The target is the ribonuclease P protein component of Bifidobacterium adolescentis.

Target sequence: MERLKSHRDFVAVLKRRRRVSREDIVVHYLMHDDVVTGDTATVQGRRVGLAVSKAVGNAVTRNAVKRRFRVLARKYESLLPESCDIVLRAKPSAARADFLSLEQQMASCFEAVKRKTASRQ

Starting nanobody, numbered sequentially: QVQLVESGGGMVQPGGSLRLSCAASGFKIEYYDMHWVRRAPGKGPEWVSTIYPEGGLDSYADSVEGRFTISRDNAKNTLYLQMNSLKPEDTALYYCAKTSLDYDEDEYDYWGQGTQVTVSS

The two are predicted to dock like this:
């Protein structure tokens, strides 16, 4: 799974206004097939960006949340559609969530993204 | 209790500028997606702009990009929309709106009463 690297790519996902939410996690998504033109229309595979605001905590806390999210996103990436961009957002409560709970939520979010986008094929 | 109060609307000539404000109470705007939505005469709601808790991820409808700027002052708990280079097509009732990160889809929990913007020569 590759990283979203540019502000433009983040904004493209967020402008789609599609998301799945659980207790501590929000997943925004953009299917590459839904993009008519531009570089995103030609991208293959899955890309992920992280969004962890200062409301989550200080830099140490935010980096810990990002690390947990990257591990879990990589572990469950096969539950996502094969060609999509996602933005993983941490709710402030993510700083206090246990790892098993975040794991269950991540898997549930990715399955829901696949389910919601299957009806668009 | 949650309240959103918009102000700053008025009549302006094409090419003019206005700054809308949305005073929020009952919640901290820094933790939520905050939106500007407008309703032109005889039309349904049109999404204008969104600002995210993460910051730096502001997004805009194509019709206003480059002319409008969303911002907020977390200390004053107030959302802003700076509107430049106004056109007659921007004439509408402008609302600020809040969504919760707990929803699976972008839905607006609460709306203000709206502030009227009229652009005419």
């Amino acid at each position: 799974m590759e990283r979203l690297k540019s502000h433009r790519d983040f904004v493209a996902v967020l402008k789609r206004r599609r998301r799945v939410s659980r207790e501590d996690i929000v997943v925004h998504y953009l299917m590459h097939d839904d993009v008519v033109t531009g570089d995103t229309a030609t991208v293959q595979g899955r890309r992920v960006g992280l969004a962890v605001s200062k409301a989550v905590g200080n830099a140490v806390t935010r980096n810990a949340v990002k690390r947990r999210f990257r591990v879990l996103a990589r572990k469950y990436e096969s539950l996502l559609p094969e060609s999509c961009d996602i933005v993983l957002r941490a709710k402030p409560s993510a700083a206090r969530a246990d790892f098993l709970s975040l794991e269950q939520q991540m898997a549930s979010c990715f399955e829901a993204v696949k389910r919601k986008t299957a009806s668009r094929q | 209790q949650v309240q959103l109060v918009e102000s700053g609307g008025g009549m302006v000539q094409p090419g003019g500028s206005l700054r809308l404000s949305c005073a929020a109470s009952g919640f901290k705007i820094e933790y939520y997606d905050m939106h500007w939505v407008r309703r032109a005469p005889g039309k349904g709601p049109e999404w204008v702009s969104t600002i995210y808790p993460e910051g730096g991820l502001d997004s805009y409808a194509d019709s206003v990009e480059g002319r409008f700027t969303i911002s907020r002052d977390n200390a004053k708990n107030t959302l802003y929309l700076q509107m430049n280079s106004l056109k007659p097509e921007d004439t509408a009732l402008y609302y600020c709106a809040k969504t919760s990160l707990d929803y699976d889809e972008d839905e607006y929990d609460y709306w203000g009463q709206g502030t009227q913007v009229t652009v005419s020569s």

All structures and binding effects described here are computed, not measured.

Trial 1 combines Tyr31Leu in CDR1 with Leu57Gln in CDR2, and predicted affinity is lower than for the starting design. Originally, binder Tyr31 rests on target Ala55, and binder Leu57 lies against target Phe10 and Leu14. A polar glutamine may suit that hydrophobic patch poorly, but the variant cannot be placed reliably and the two edits are not separated.

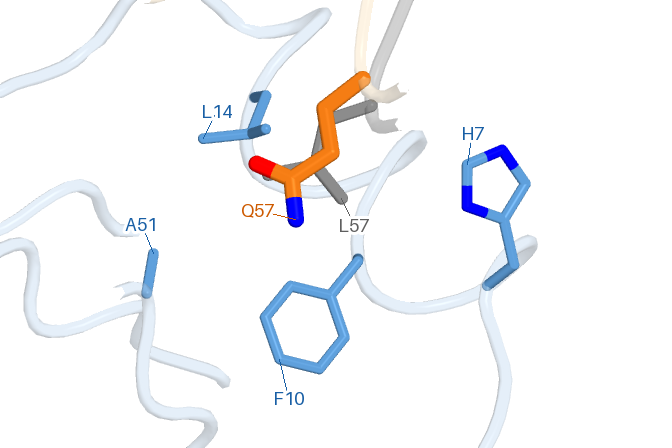
Leu57Gln is shown near target His7, Phe10, Leu14 and Ala51, with the old side chain gray, the new one orange and target residues blue. Throughout, dashed lines are the polar contacts of just the one model drawn; a bond that most other predictions lack is treated as absent in the text.

In trial 2, Tyr52Phe in CDR2 is probably inferior to the starting design by the score. The binder's tyrosine packs against target Leu14 and Arg89. Phenylalanine lacks only the hydroxyl, so that group may be useful, although the new pose is too uncertain to show how.

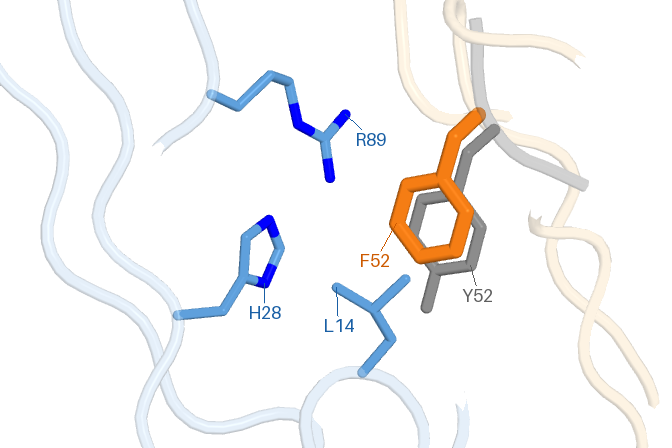
Tyr52Phe is shown with target Leu14, His28 and Arg89.

Trial 3 pairs Asp33Thr in CDR1 with Asp102Ser in CDR3, and the predicted effect is negative. Binder Asp33 forms salt bridges with target Arg19 and Arg89, and binder Asp102 forms one with target Lys91. Neutral replacements cannot keep these charge pairs, a plausible cost on so basic a surface, though no dependable model of the variant confirms it.

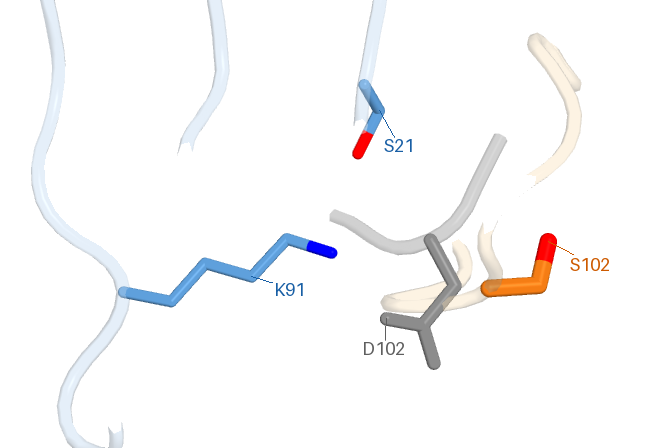
Asp102Ser is shown beside target Ser21 and Lys91.

Trial 4, Leu101Ile in CDR3, is predicted to destabilize the complex. The binder's leucine touches target Val26 and Lys91 and makes backbone hydrogen bonds to target Ser21 and Lys91. Isoleucine branches closer to the backbone and might disturb those bonds, but its placement is unresolved.

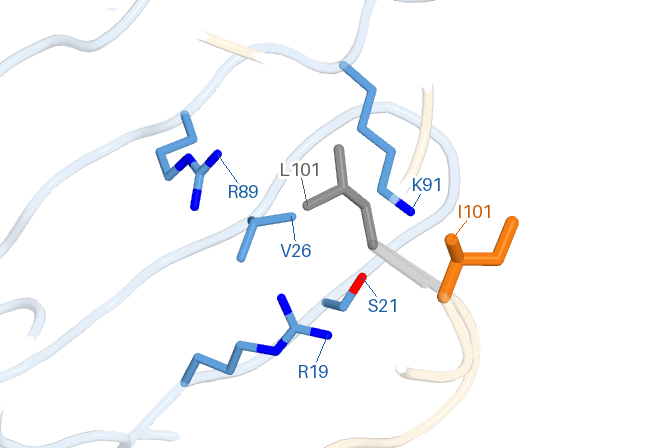
Leu101Ile is shown among target Arg19, Ser21, Val26, Arg89 and Lys91.

Trial 5 makes Asp58Gly in CDR2 together with Asp106Glu and Tyr108Asn in CDR3. Predicted affinity is lower, so the starting design remains the running best. Binder Asp58 only grazes target Val11, whereas binder Asp106 pairs with target Arg17 and Arg19, and binder Tyr108 hydrogen-bonds to that same Arg17. Disturbing the arginine contacts could explain the loss, but the variant has no reliable pose and no edit can be singled out.

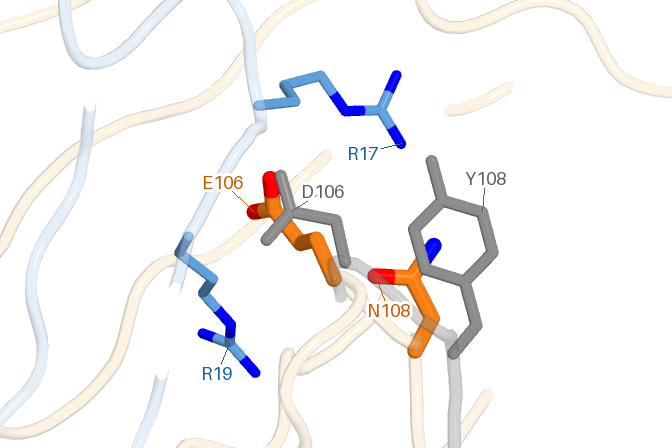
Asp106Glu and Tyr108Asn are shown with target Arg17 and Arg19.

Trial 6 introduces Asp106Tyr in CDR3, and predicted affinity is far higher, making this the running best. The aspartate's salt bridges to target Arg17 and Arg19 give way to a ring that lies against both arginines and hydrogen-bonds to target His28. Elsewhere, binder Asp104 gains a salt bridge to target Lys116, while binder Tyr60 loses a backbone hydrogen bond to target Lys15. Aromatic rings pack well against arginine, and here that appears to be worth more than an opposite charge.

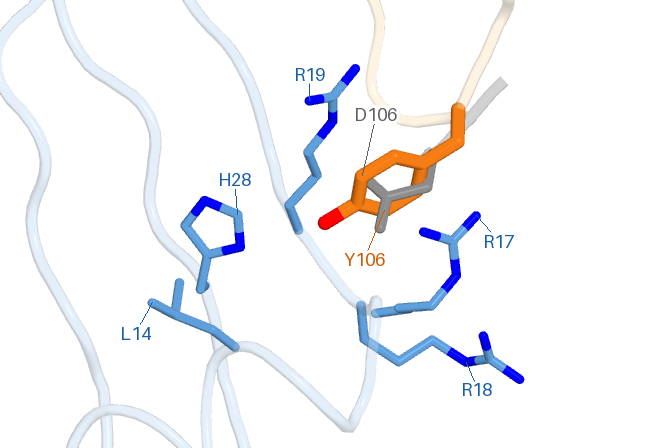
Asp106Tyr is shown with target Arg17, Arg19 and His28.

In trial 7, Asp102Gln leaves predicted affinity about the same and is not kept. A salt bridge to target Lys91 is replaced by a glancing contact with target Ser21. That bridge seems to contribute little, perhaps because water competes for both charges.

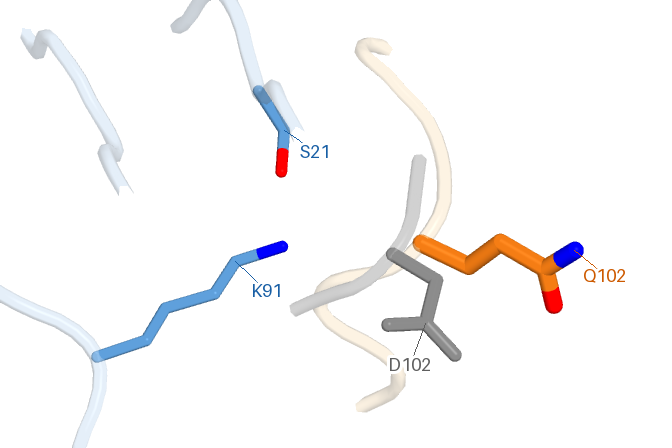
Asp102Gln is shown next to target Ser21 and Lys91.

Trial 8 joins Tyr31Asp with Leu101Gly and is inferior to the running best by the score. Binder position 31 loses its contact with target Ala55. Glycine preserves the backbone hydrogen bonds to target Ser21 and Lys91 but gives up the packing on target Val26 and Lys91, and binder Tyr103 loses its backbone bond to target Arg19. Any of these losses could contribute.

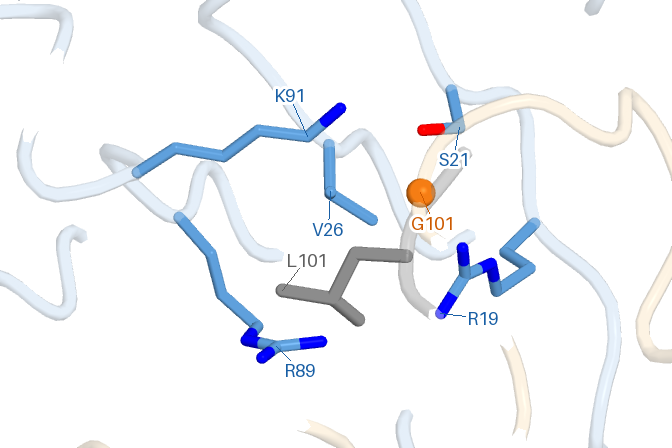
Leu101Gly is shown with target Arg19, Ser21, Val26 and Lys91.

For trial 9, Tyr108Asp, the predicted effect is negative. The tyrosine's hydrogen bond to target Arg17 disappears, and the aspartate finds no lasting partner. Binder Leu101 also leaves target Val26, and binder Asp102 and Asp104 lose their salt bridges to target Lys91 and Arg22, respectively. The tyrosine may therefore help position much of CDR3.

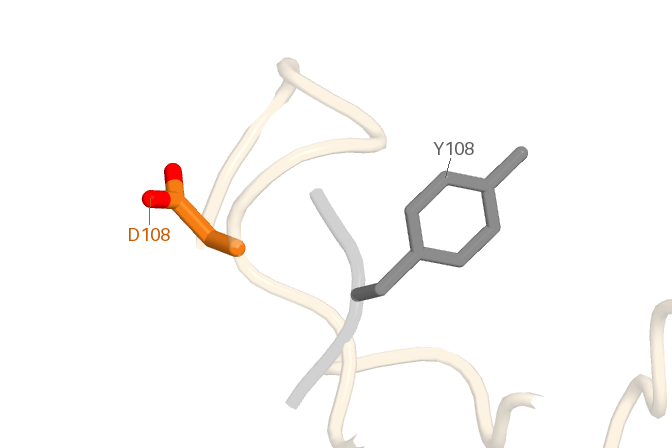
Tyr108Asp is shown with the old binder laid onto the new pose and no target residue close enough to draw.

Trial 10, Leu57Ile with Tyr106Glu, is predicted to destabilize the complex greatly. Isoleucine stays on target Phe10 and trades target Leu14 for His7. Glutamate still lies along target Arg17 and Arg19 and forms a salt bridge with the former, but the hydrogen bond to target His28 is gone. Loss of the ring is the likelier cause given trial 6, although this pair does not isolate it.

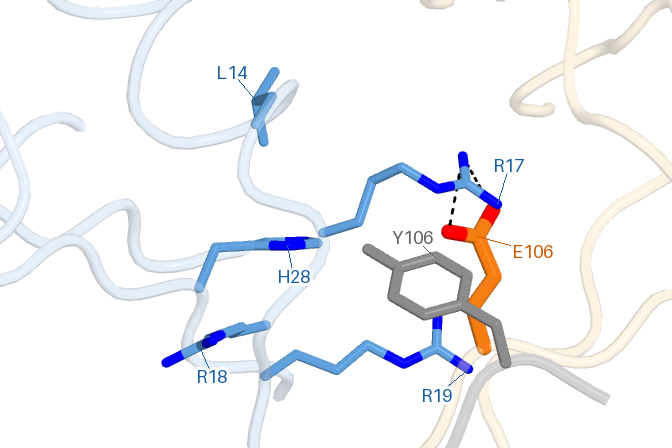
Tyr106Glu is shown near target Arg17, Arg19 and His28.

Trial 11 brings together Leu57Phe, Leu101Thr and Asp104Gly, and predicted affinity is far lower. Phenylalanine retains target Phe10 and Leu14 and adds target His7. In CDR3, threonine loses the backbone bonds and packing of binder Leu101. Glycine removes the whole network of binder Asp104: salt bridges to target Arg22 and Lys116, hydrogen bonds to target Arg19 and Ser21, and packing on target Val20 and Lys116. Both new CDR3 residues merely brush target Arg19, suggesting that the cost arises in this loop.

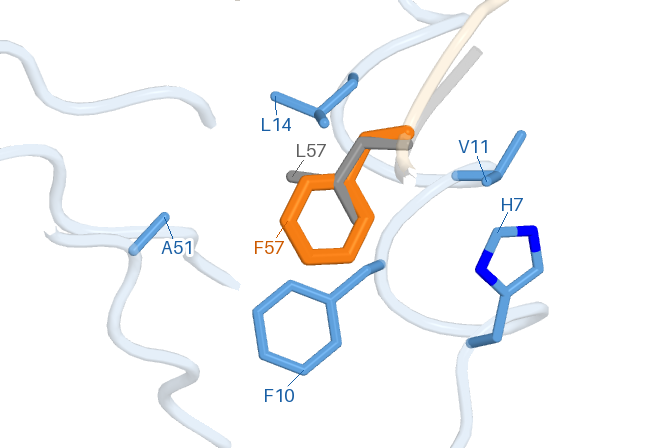
Leu57Phe is shown with target His7, Phe10 and Leu14.

Trial 12 couples Leu57Ile with Thr99Asp in CDR3. The predicted effect is positive, and both edits are carried forward. Where threonine hardly reaches target Arg19, aspartate forms a salt bridge, while isoleucine keeps target Phe10 but loses Leu14. Some other contacts lapse, including the backbone bond from binder Ser100 to target Arg19 and the bridge from binder Asp104 to target Arg22. The new charge pair is a plausible source of the gain, but neither edit is tested alone.

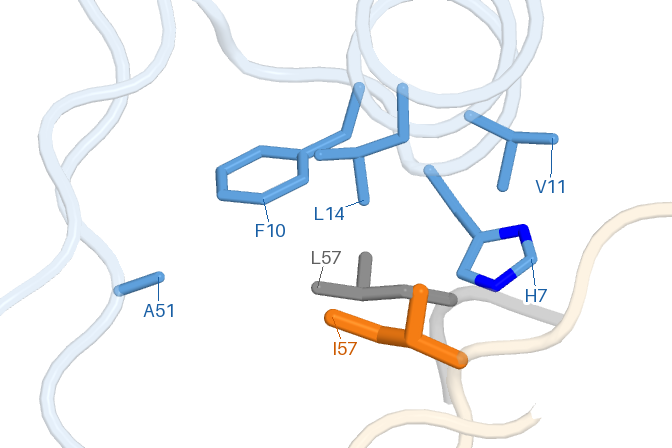
Leu57Ile is shown beside target His7, Phe10 and Leu14.

Trial 13 applies Tyr31Asp, Leu101Gly and Asp102Gln. The set is predicted to stabilize the complex, and all three enter the running best. Glycine sheds the contact with target Val26 but holds the backbone bonds to target Ser21 and Lys91, and the other two new residues only skim the target. Elsewhere, binder Tyr52 gains packing on target Arg89, binder Ile57 reaches target Leu14, and binder Asp104 recovers target Arg22, so the interface may settle more closely. Two of these edits were unfavorable together in trial 8 and the third was neutral in trial 7, a dependence on context that the contacts do not fully explain.

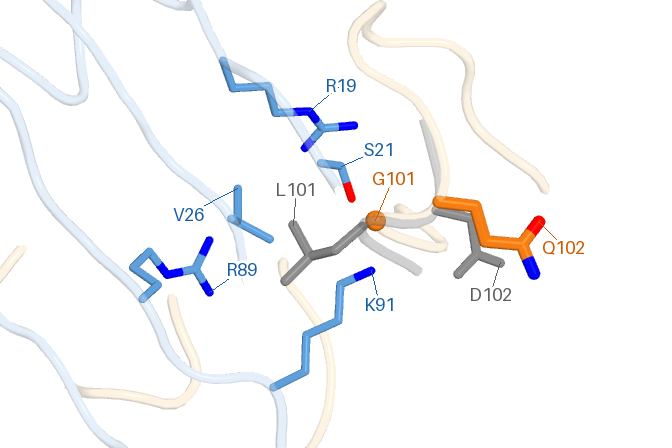
Leu101Gly and Asp102Gln are shown with target Ser21, Val26 and Lys91.

With Ile57Met and Asp99Asn, trial 14 is far inferior by the score. Methionine moves off target Phe10 and touches target Leu14 and Ala51. Asparagine, similar in shape to aspartate but uncharged, loses the salt bridge to target Arg19, although binder Asp33 picks one up. The result is consistent with a benefit from charge at binder position 99, from packing on target Phe10, or from both.

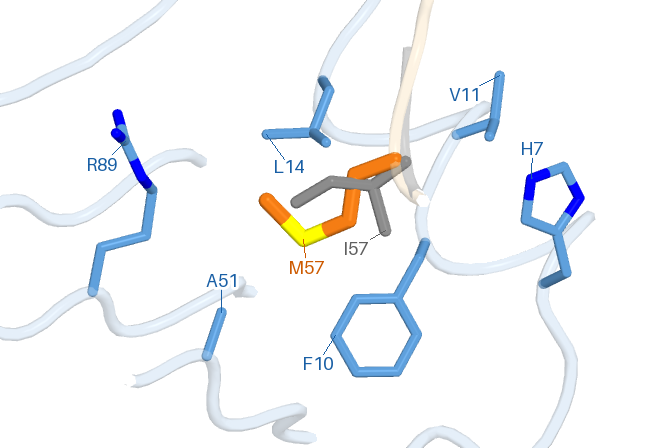
Ile57Met is shown among target Phe10, Leu14 and Ala51.

Trial 15 makes Tyr106Asp alone, and the predicted effect is strongly negative. The ring that lay against target Arg17 and Arg19 is removed, and the binder can no longer be placed with confidence. This mirrors trial 6 and supports the value of aromatic packing here in a second background.

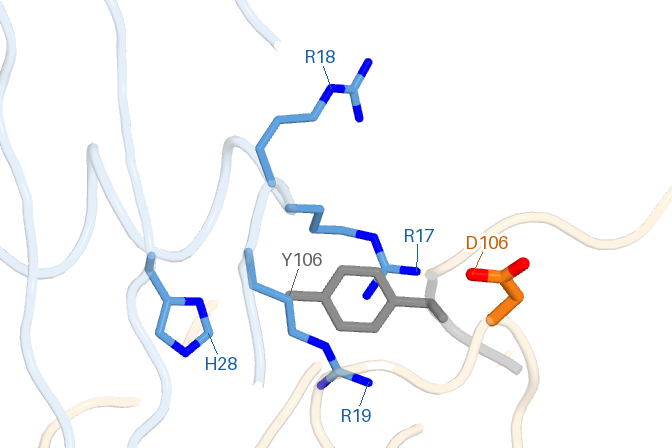
Tyr106Asp is shown with target Arg17, Arg19 and His28, with the variant laid onto the earlier design's pose.

Trial 16 combines Tyr52Val and Gly56Met in CDR2, and predicted affinity is lower. The tyrosine's packing on target Leu14 and Arg89 is lost, as is the glycine's backbone hydrogen bond to target His7, and neither replacement makes a steady contact. Valine may be too short to reach, and methionine may disfavor a backbone shape that glycine allows.

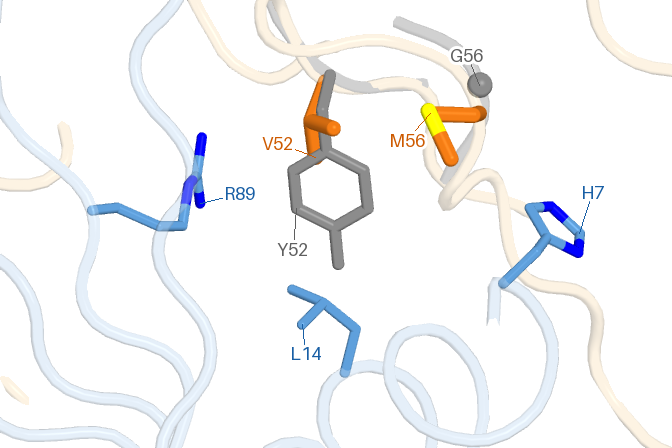
Gly56Met and Tyr52Val are shown with target His7, Leu14 and Arg89.

The best design overall is that of trial 13, carrying Tyr31Asp, Leu57Ile, Thr99Asp, Leu101Gly, Asp102Gln and Asp106Tyr. Its predicted affinity is far higher than that of the start, and its interface is modelled with confidence.

Final sequence: QVQLVESGGGMVQPGGSLRLSCAASGFKIEDYDMHWVRRAPGKGPEWVSTIYPEGGIDSYADSVEGRFTISRDNAKNTLYLQMNSLKPEDTALYYCAKDSGQYDEYEYDYWGQGTQVTVSS

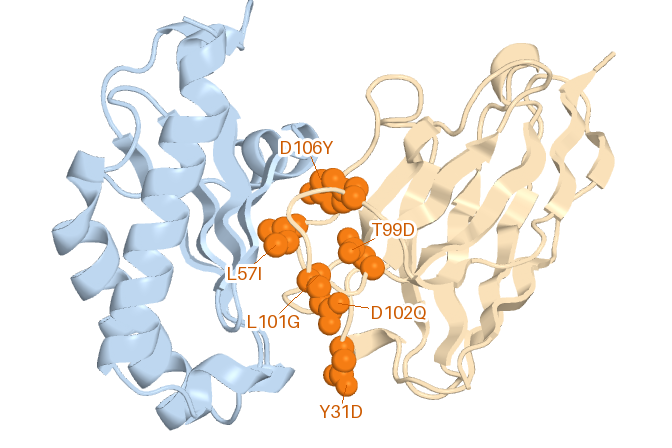
The whole final complex is shown with the target pale blue, the binder pale orange and the side chains that differ from the start as orange spheres.

Against this target, the predictions most clearly favor tyrosine at binder position 106, lying on target Arg17 and Arg19. They also favor keeping binder Tyr108, and probably Tyr52. Acidic side chains are favored where they meet a basic partner: in the final model, binder Asp99 pairs with target Arg19, binder Asp104 with target Arg22 and Lys116, and binder Asp33 and Glu54 with target Arg89. Framework Asp62 and Glu65 pair with target Lys15, though they, like binder Glu54, are never varied.

On less direct evidence, the predictions favor leucine or isoleucine at binder position 57, against target Phe10 and Leu14, and intact backbone hydrogen bonds at binder positions 56, 101 and 103. Glycine at binder position 101 is acceptable in some contexts, and the charge at 102 appears dispensable. The predictions disfavor beta-branched residues at binder position 101, combinations that strip the paired aspartates at 33, 99 or 104, and acids in place of the tyrosines at 106 and 108, however basic the facing surface is.